Scientist: The target is small ribosomal subunit protein uS15 from unclassified Elusimicrobiota: MAITKEAKKTIIDEYRANPKDSGSSAVQIAILTRQIENLANHFKAASKDYASRQGLLKMVSRRKQLLNYLKKSSPERYQQIIQKLDLRK

The starting minibinder is: MSEETIRRMLYRAAERAIVLIEENPDGFEEAARFFEEVARAAPDPGSPLHILAVFMVRLIDLLGDGDDDDDDDDRRILRTVLVQLRDALAEAQ

Predicted structure:
């Protein structure tokens, strides 16, 4: 399930480093985390909706790639995002 | 091997994996092996149960790959999927 436009905007505002930063790795990680949570909570093992399963795999893979990139490129920012994600529960 | 038997194997794999990942931070690789065994028992790649077992292997491998810094979030995601898998299979019994 896609997140709403309003929820995406809230995530962008919360995680951006500056007003012009709507596509940074941290913002993308936060959006993907919410999307992954939504899909995982609606996971239907008996369903033949194989596209949703593939979508979940792709989102998890992309989130891992962005986290690895951020850890290398900006370790301080990486630690901030990890801490924020843990507080979300 | 019968579809009923394969479904029960998948249910037990989910059940074992839930316990494993909560008790052992490094249990992702072993949890994936439970589902690899199911996939081998249902070798028809077009079988819904084989496809589901392979999906679980791939998901667990992706969640367990990389640094340990975000293990709590990965464990939460995997547990959510595992619980829903177990419950769906219990309904089919």
């Amino acid at each position: 399930m896609a997140i709403t436009k309003e929820a995406k905007k809230t995530i962008i505002d919360e995680y951006r480093a500056n007003p012009k930063d709507s596509g940074s790795s941290a913002v993308q990680i936060a959006i993907l985390t919410r999307q992954i949570e939504n899909l995982a909570n609606h996971f239907k093992a008996a369903s033949k909706d194989y596209a949703s399963r593939q979508g979940l795999l792709k989102m998890v893979s992309r989130r891992k790639q962005l986290l690895n990139y951020l850890k290398k490129s900006s370790p301080e920012r990486y630690q901030q995002i990890i801490q924020k994600l843990d507080l979300r529960k | 091997m019968s579809e009923e038997t394969i479904r029960r194997m998948l249910y037990r794999a989910a059940e074992r994996a839930i316990v494993l990942i909560e008790e052992n931070p490094d249990g992702f690789e072993e949890a994936a092996r439970f589902f690899e065994e199911v996939a081998r028992a249902a070798p028809d790649p077009g079988s819904p149960l084989h496809i589901l077992a392979v999906f679980m292997v791939r998901l667990i491998d992706l969640l367990g790959d990389g640094d340990d810094d975000d293990d709590d979030d990965d464990r939460r995601i995997l547990r959510t999927v595992l619980v829903q898998l177990r419950d769906a299979l219990a309904e089919a019994q």

Colleague: All structures and binding effects here are computational predictions, with no experimental measurements behind them.

Scientist: Imagine a binder that differs from the starting design only by L62W. How does its affinity compare?

Colleague: Its predicted affinity is far lower. The binder's Leu62, in helix 3, rests against the target's Leu57, and with tryptophan there the complex has no reliable pose. Both side chains are hydrophobic, so the large, rigid indole may simply fit poorly. The starting design remains the incumbent, our best so far.

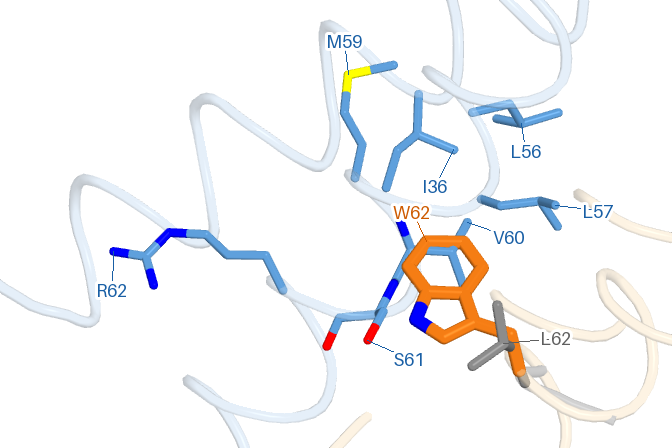
L62W laid onto the earlier pose, with the old side chain gray, the new one orange and target residues, including Leu56, Leu57 and Val60, blue. Here and below, any dashes link polar atoms that lie close in one sampled model; some don't hold up in repeat predictions, and the text doesn't count them.

Scientist: L63D/A88N: good idea or bad idea for binding?

Colleague: Bad idea, with a large predicted drop. The binder's Leu63 packs against the target's Val60 and makes a backbone hydrogen bond to its Lys64, while Ala88, in binder helix 4, only grazes target Ala45. The variant has no dependable pose. Burying a charge against valine is probably costly, but this trial cannot separate the two mutations.

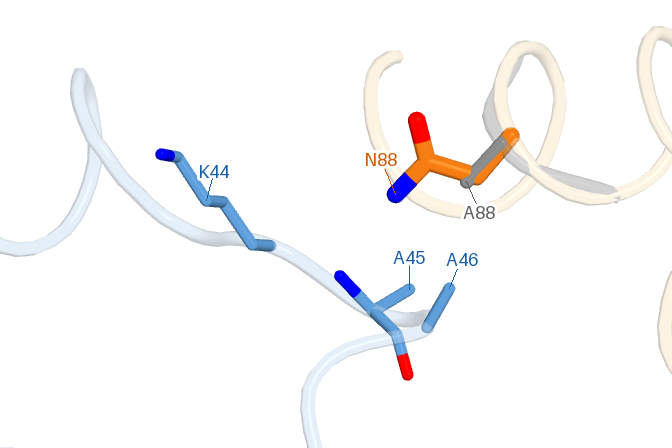
A88N laid onto the earlier pose, beside target Lys44, Ala45 and Ala46.

Scientist: What consequence does R58E have for binding?

Colleague: Binding is predicted to become stronger. Arginine and glutamate at this helix 3 position both lie against the target's Leu57. Elsewhere, binder Gln84 and Ala88 pick up target Lys44, with Gln84 hydrogen bonding to its backbone, while binder Ile51 and Leu52 let go of target Tyr50 and Ala45. The glutamate forms no salt bridge, so my inference is that a negative charge generally suits this lysine- and arginine-rich target. R58E joins the incumbent.

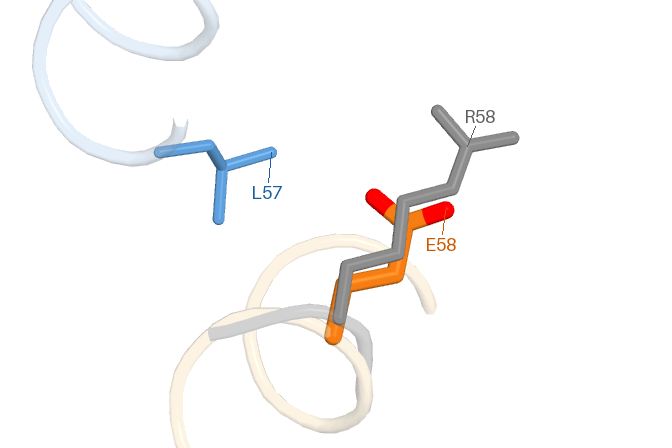
R58E next to target Leu57.

Scientist: Does L59Y make the association less stable?

Colleague: Yes, much less stable in the prediction. The binder's Leu59, in helix 3, nestles against target Leu56 and Leu57, and the tyrosine variant finds no convincing placement. That patch seems to need a compact, wholly nonpolar partner, whereas tyrosine brings a broad ring and a hydroxyl.

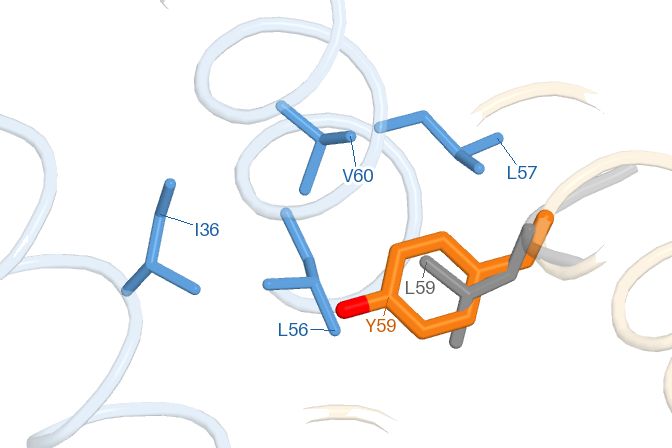
L59Y laid onto the earlier pose, with target Ile36, Leu56, Leu57 and Val60.

Scientist: Is it fair to say that F55L/D87S outperforms the incumbent?

Colleague: No, it is predicted to underperform badly. The binder's Phe55 reaches from helix 3 across target Phe43, Arg53 and Leu57, whereas its Asp87, in helix 4, hardly meets target Lys44. No trustworthy pose emerges for the variant. I suspect leucine cannot cover what the aromatic ring covers, though removing the acid may also contribute.

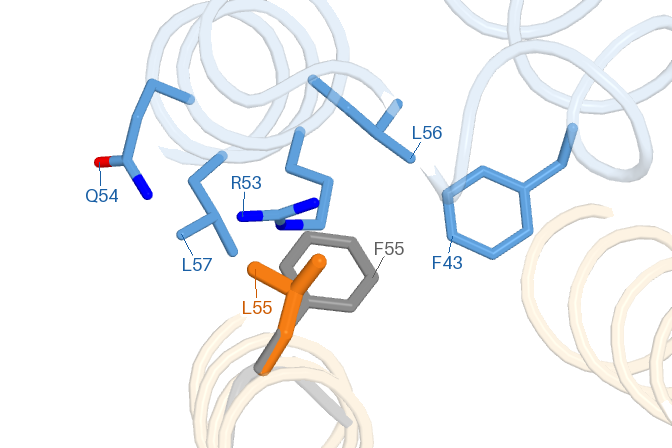
F55L laid onto the earlier pose, near target Phe43, Arg53 and Leu57.

Scientist: Suppose the only difference from the incumbent is D74Q/I77E. How does affinity compare?

Colleague: Computed affinity is much lower. Both positions are in binder helix 4, where Asp74 forms a salt bridge with target Lys64 and Ile77 packs against target Ile36. Glutamine removes the charge from that bridge, and glutamate puts a charge on a hydrophobic contact, near the target's own Glu37. Either could explain why the pose becomes uncertain.

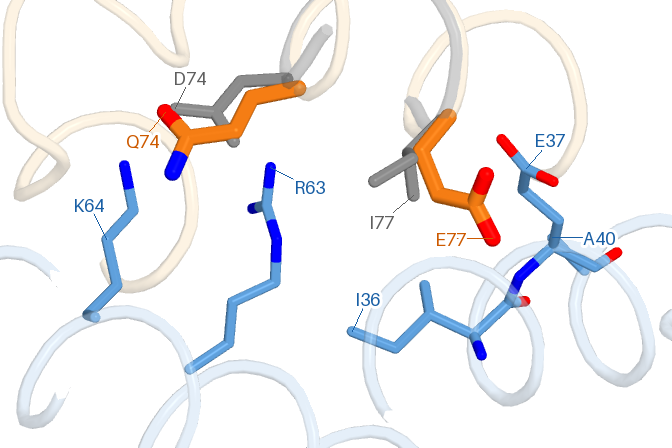
D74Q/I77E laid onto the earlier pose, with target Ile36, Glu37, Ala40, Arg63 and Lys64.

Scientist: Is T80E a good idea or a bad one?

Colleague: A bad one, since predicted binding drops. Threonine and glutamate at this helix 4 position both touch target Ala40 and Asn41, so the contacts don't explain the loss. Perhaps the carboxylate gives up some of its water without finding a positive partner. Extra negative charge does not appear to help everywhere.

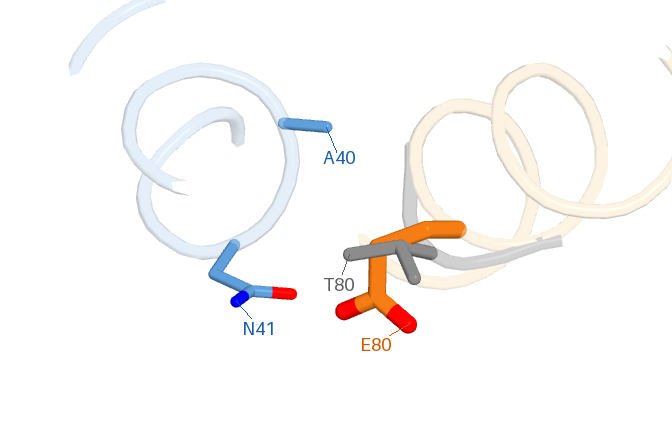
T80E beside target Ala40 and Asn41.

Scientist: What does E58K/Q84M do to binding?

Colleague: It becomes far weaker in the model. Binder Lys58 still touches target Leu57, but restores a positive charge. In helix 4, the binder's Gln84 hydrogen bonds to the backbone of target Asn41 and Lys44 and packs against both, as well as Phe43. Methionine lacks the amide and keeps only the packing on Asn41, and binder Glu91 also leaves target Lys44. Both mutations are plausible causes.

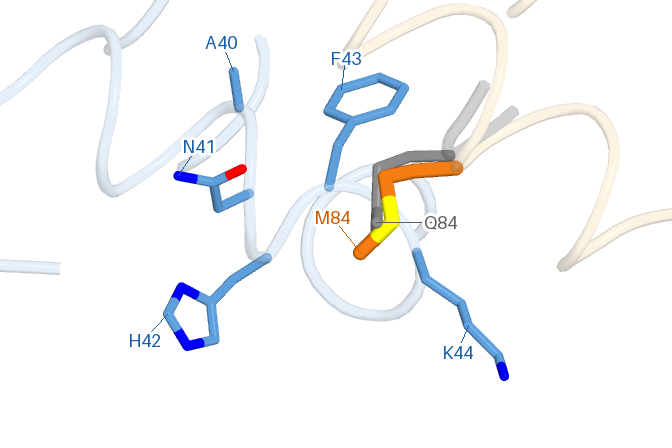
Q84M beside the target stretch from Ala40 to Lys44.

Scientist: Does D65W/Q84Y destabilize the association?

Colleague: Yes, the predicted association is far less stable. The binder's Asp65 sits in the loop between helices 3 and 4 and only brushes target Lys64. Tryptophan removes an acid there, while tyrosine replaces the Gln84 amide that bonds to the target's backbone. With no well-defined pose for the variant, I can't say which matters more.

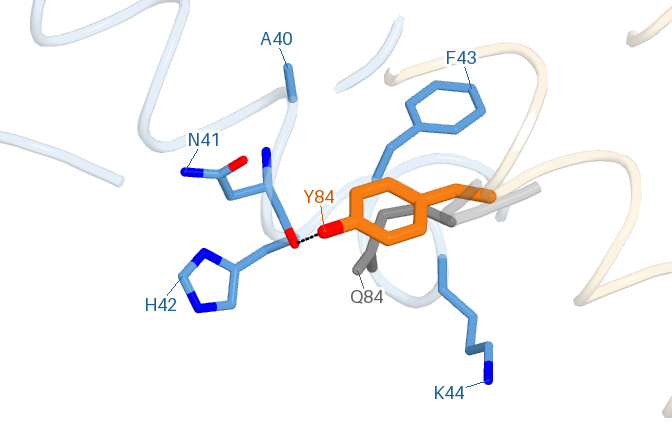
Q84Y with target Ala40, Asn41, His42, Phe43 and Lys44.

Scientist: Would you say P45R/D73W outperforms the incumbent?

Colleague: Yes, it is predicted to bind better. The binder's loop position 45 makes no lasting target contact as either proline or arginine. Its Asp73, early in helix 4, has a salt bridge with target Arg63 but sits close to the like-charged target Glu37. Tryptophan packs against target Thr33, Ile36, Glu37, Arg63 and Leu87, hydrogen bonds to Glu37, and makes a backbone-to-backbone hydrogen bond with Leu87.

Binder Ile77 also gains target Glu37 and Ala40, and binder Asp69 gains a hydrogen bond to target Tyr78, though binder Gln84 stops packing on target Asn41. Trading repulsion for broad packing is the likely explanation, but neither mutation is tried alone. Both join R58E in the incumbent.

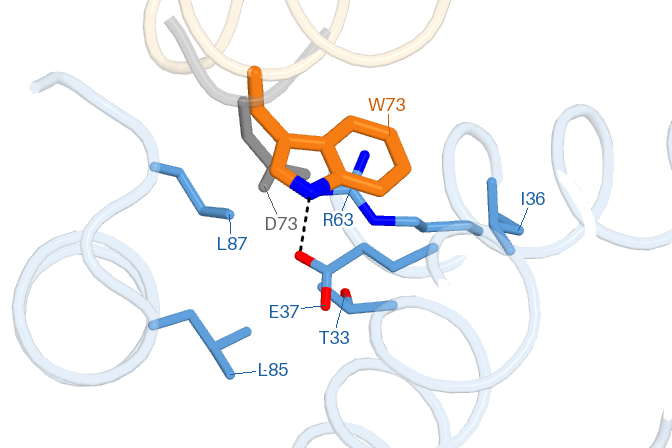
D73W among target Thr33, Ile36, Glu37, Arg63 and Leu87.

Scientist: Picture the incumbent with only I51S changed. How does its affinity compare?

Colleague: Predicted affinity is lower. The binder's Ile51, in helix 3, just skims target Arg53, and serine hydrogen bonds to it. Binder Leu52 and Leu85 gain packing too, but binder Val81 loses target Ala40, and the Gln84 side of the binder leaves target Lys44 while gaining a bond to the Ala40 backbone. The new hydrogen bonds apparently don't pay for that rearrangement.

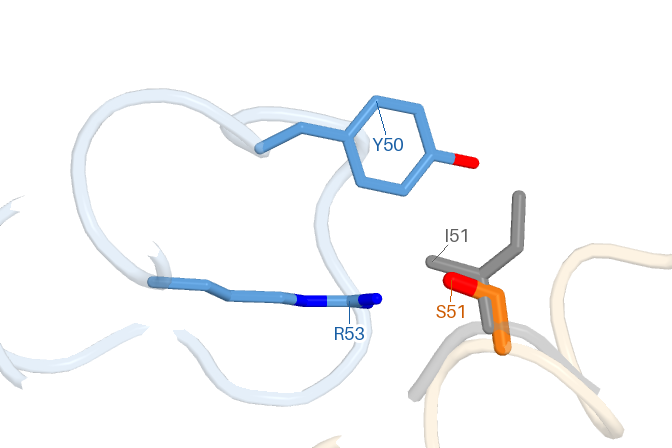
I51S near target Tyr50 and Arg53.

Scientist: And L62Y/L63A, good idea or bad?

Colleague: Bad, as modelled binding falls sharply. Binder Tyr62 keeps the leucine's contacts with target Leu57 and Ser61. Ala63, however, loses the packing on target Val60 and the backbone hydrogen bond to Lys64, scarcely reaching either. Binder Gln84, Asp87 and Ala88 also lose interactions with target Lys44. A gap left by alanine seems the likelier cause, although tyrosine's bulk could contribute.

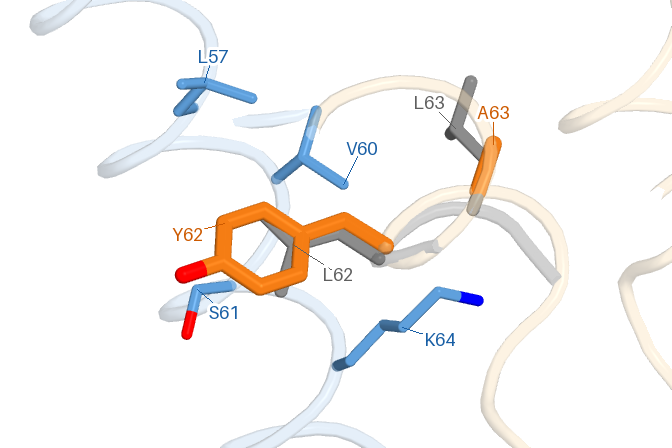
L62Y/L63A with target Leu57, Val60, Ser61 and Lys64.

Scientist: What consequence does L59K have?

Colleague: Binding is expected to become much weaker. Lysine replaces the binder leucine that packs against target Leu56 and Leu57, and no credible pose remains. It would put a positive charge on a greasy patch of an already basic protein. Together with the tyrosine result, this suggests the position needs both the right size and a nonpolar side chain.

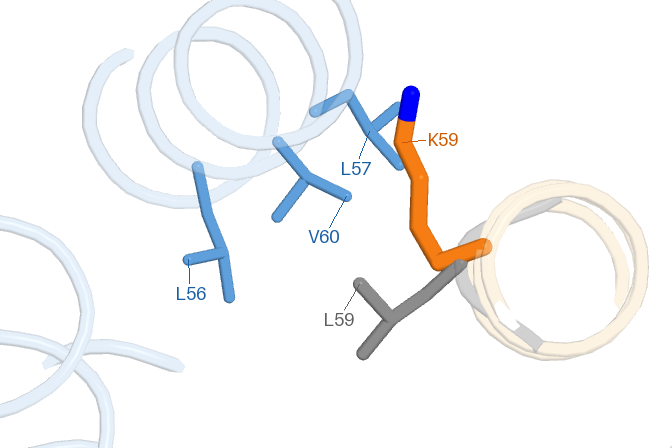
L59K laid onto the earlier pose, facing target Leu56, Leu57 and Val60.

Scientist: Does D69N/Q93S make the association less stable?

Colleague: No, predicted stability is about the same. The binder's loop residue Asp69 forms salt bridges with target Lys71 and Arg88, and both packs against and hydrogen bonds to target Tyr78. Asparagine gives these up and only brushes target Gln79, Ile82 and Asp86. Binder position 93, at the chain's end, has no steady contact either way. The lost bridges may be worth little because water competes for exposed charges. The incumbent stays.

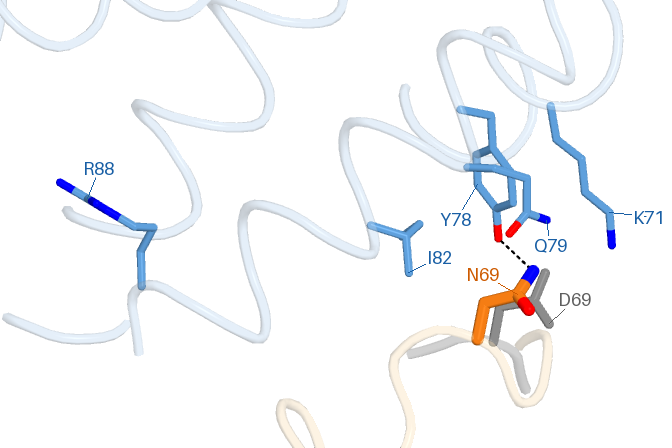
D69N with target Lys71, Tyr78, Gln79, Ile82 and Arg88.

Scientist: Is it accurate to say that D70Y/Q84W outperforms the incumbent?

Colleague: No, it underperforms in the prediction. The binder's loop residue Asp70 forms salt bridges with target Arg63 and Lys64 and touches target Leu87. Tyrosine keeps Leu87 and trades the bridges for packing on target Leu67 and Ile82. Binder Trp84 still lies against target Phe43 and Lys44 but lacks the glutamine's hydrogen bonds to the backbone.

Binder Asp65 takes over target Lys64 from binder Asp74, while binder Thr80 and Val81 lose target Asn41 and Ala40. The added aromatic surface seems not to cover these combined losses.

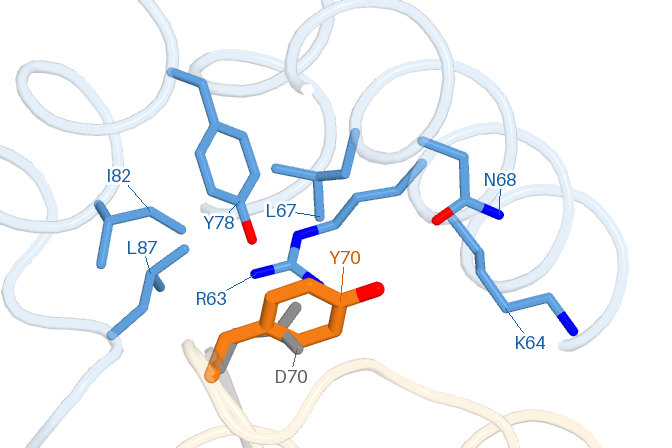
D70Y among target Arg63, Lys64, Leu67, Ile82 and Leu87.

Scientist: Imagine the incumbent carrying W73H/Q84N. How does affinity compare?

Colleague: It is predicted to be far lower. Binder His73 still touches target Thr33, Glu37 and Leu87 and hydrogen bonds to Glu37 and Arg63, but it loses the packing on Ile36 and Arg63 and the backbone bond with Leu87. Binder Asn84 bonds to the backbone of target Ala40 instead of Asn41 and Lys44, and no longer packs on Phe43 or Lys44. The binder's acidic residues also reshuffle their partners. Both replacements resemble the originals but are smaller, so lost reach at either site may be responsible.

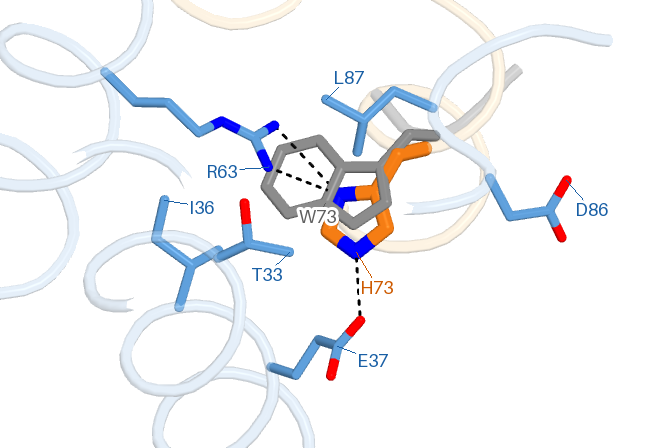
W73H with target Thr33, Ile36, Glu37, Arg63 and Leu87.

Scientist: Which design is best overall?

Colleague: The one carrying P45R/R58E/D73W, which is predicted to bind far better than the start and has a confidently modelled interface. Its sequence is: MSEETIRRMLYRAAERAIVLIEENPDGFEEAARFFEEVARAAPDRGSPLHILAVFMVELIDLLGDGDDDDDDWDRRILRTVLVQLRDALAEAQ

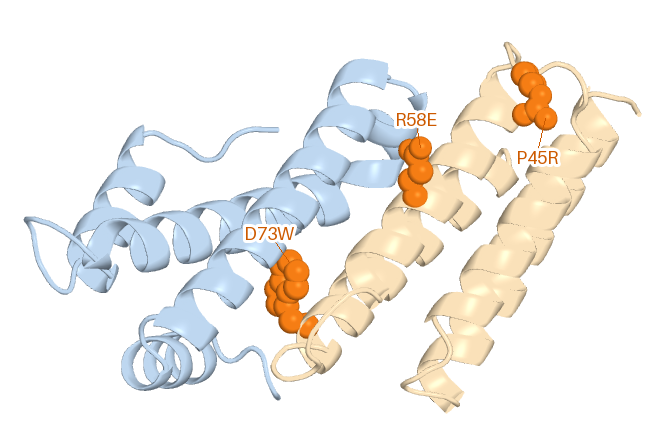
The whole final complex, with the target pale blue, the binder pale orange and the side chains that differ from the start as orange spheres.

Scientist: So what does this target want from a binder?

Colleague: In binder helix 3, the predictions favor Phe55, Leu59, Leu62 and Leu63 as a hydrophobic face against target Phe43, Leu56, Leu57 and Val60, with glutamate rather than arginine at position 58. In helix 4, they favor a large aromatic at 73 near target Ile36, Glu37 and Leu87, followed by Ile77, Thr80 and Val81 along target Ile36 to Phe43. Glutamine at 84 reaches the backbone of target Asn41 and Lys44. Binder Asp70 and Asp74 supply acids for target Arg63 and Lys64, while the charge on binder Asp69 looks dispensable.

The evidence for binder positions 55, 63, 70, 73, 74, 77 and 84 comes from paired mutations, so it is less certain. The predictions argue against tyrosine or lysine at 59, tryptophan at 62, glutamate at 80 and serine at 51. More tentatively, they disfavor shrinking or charging the hydrophobic contacts, and replacing the glutamine at 84.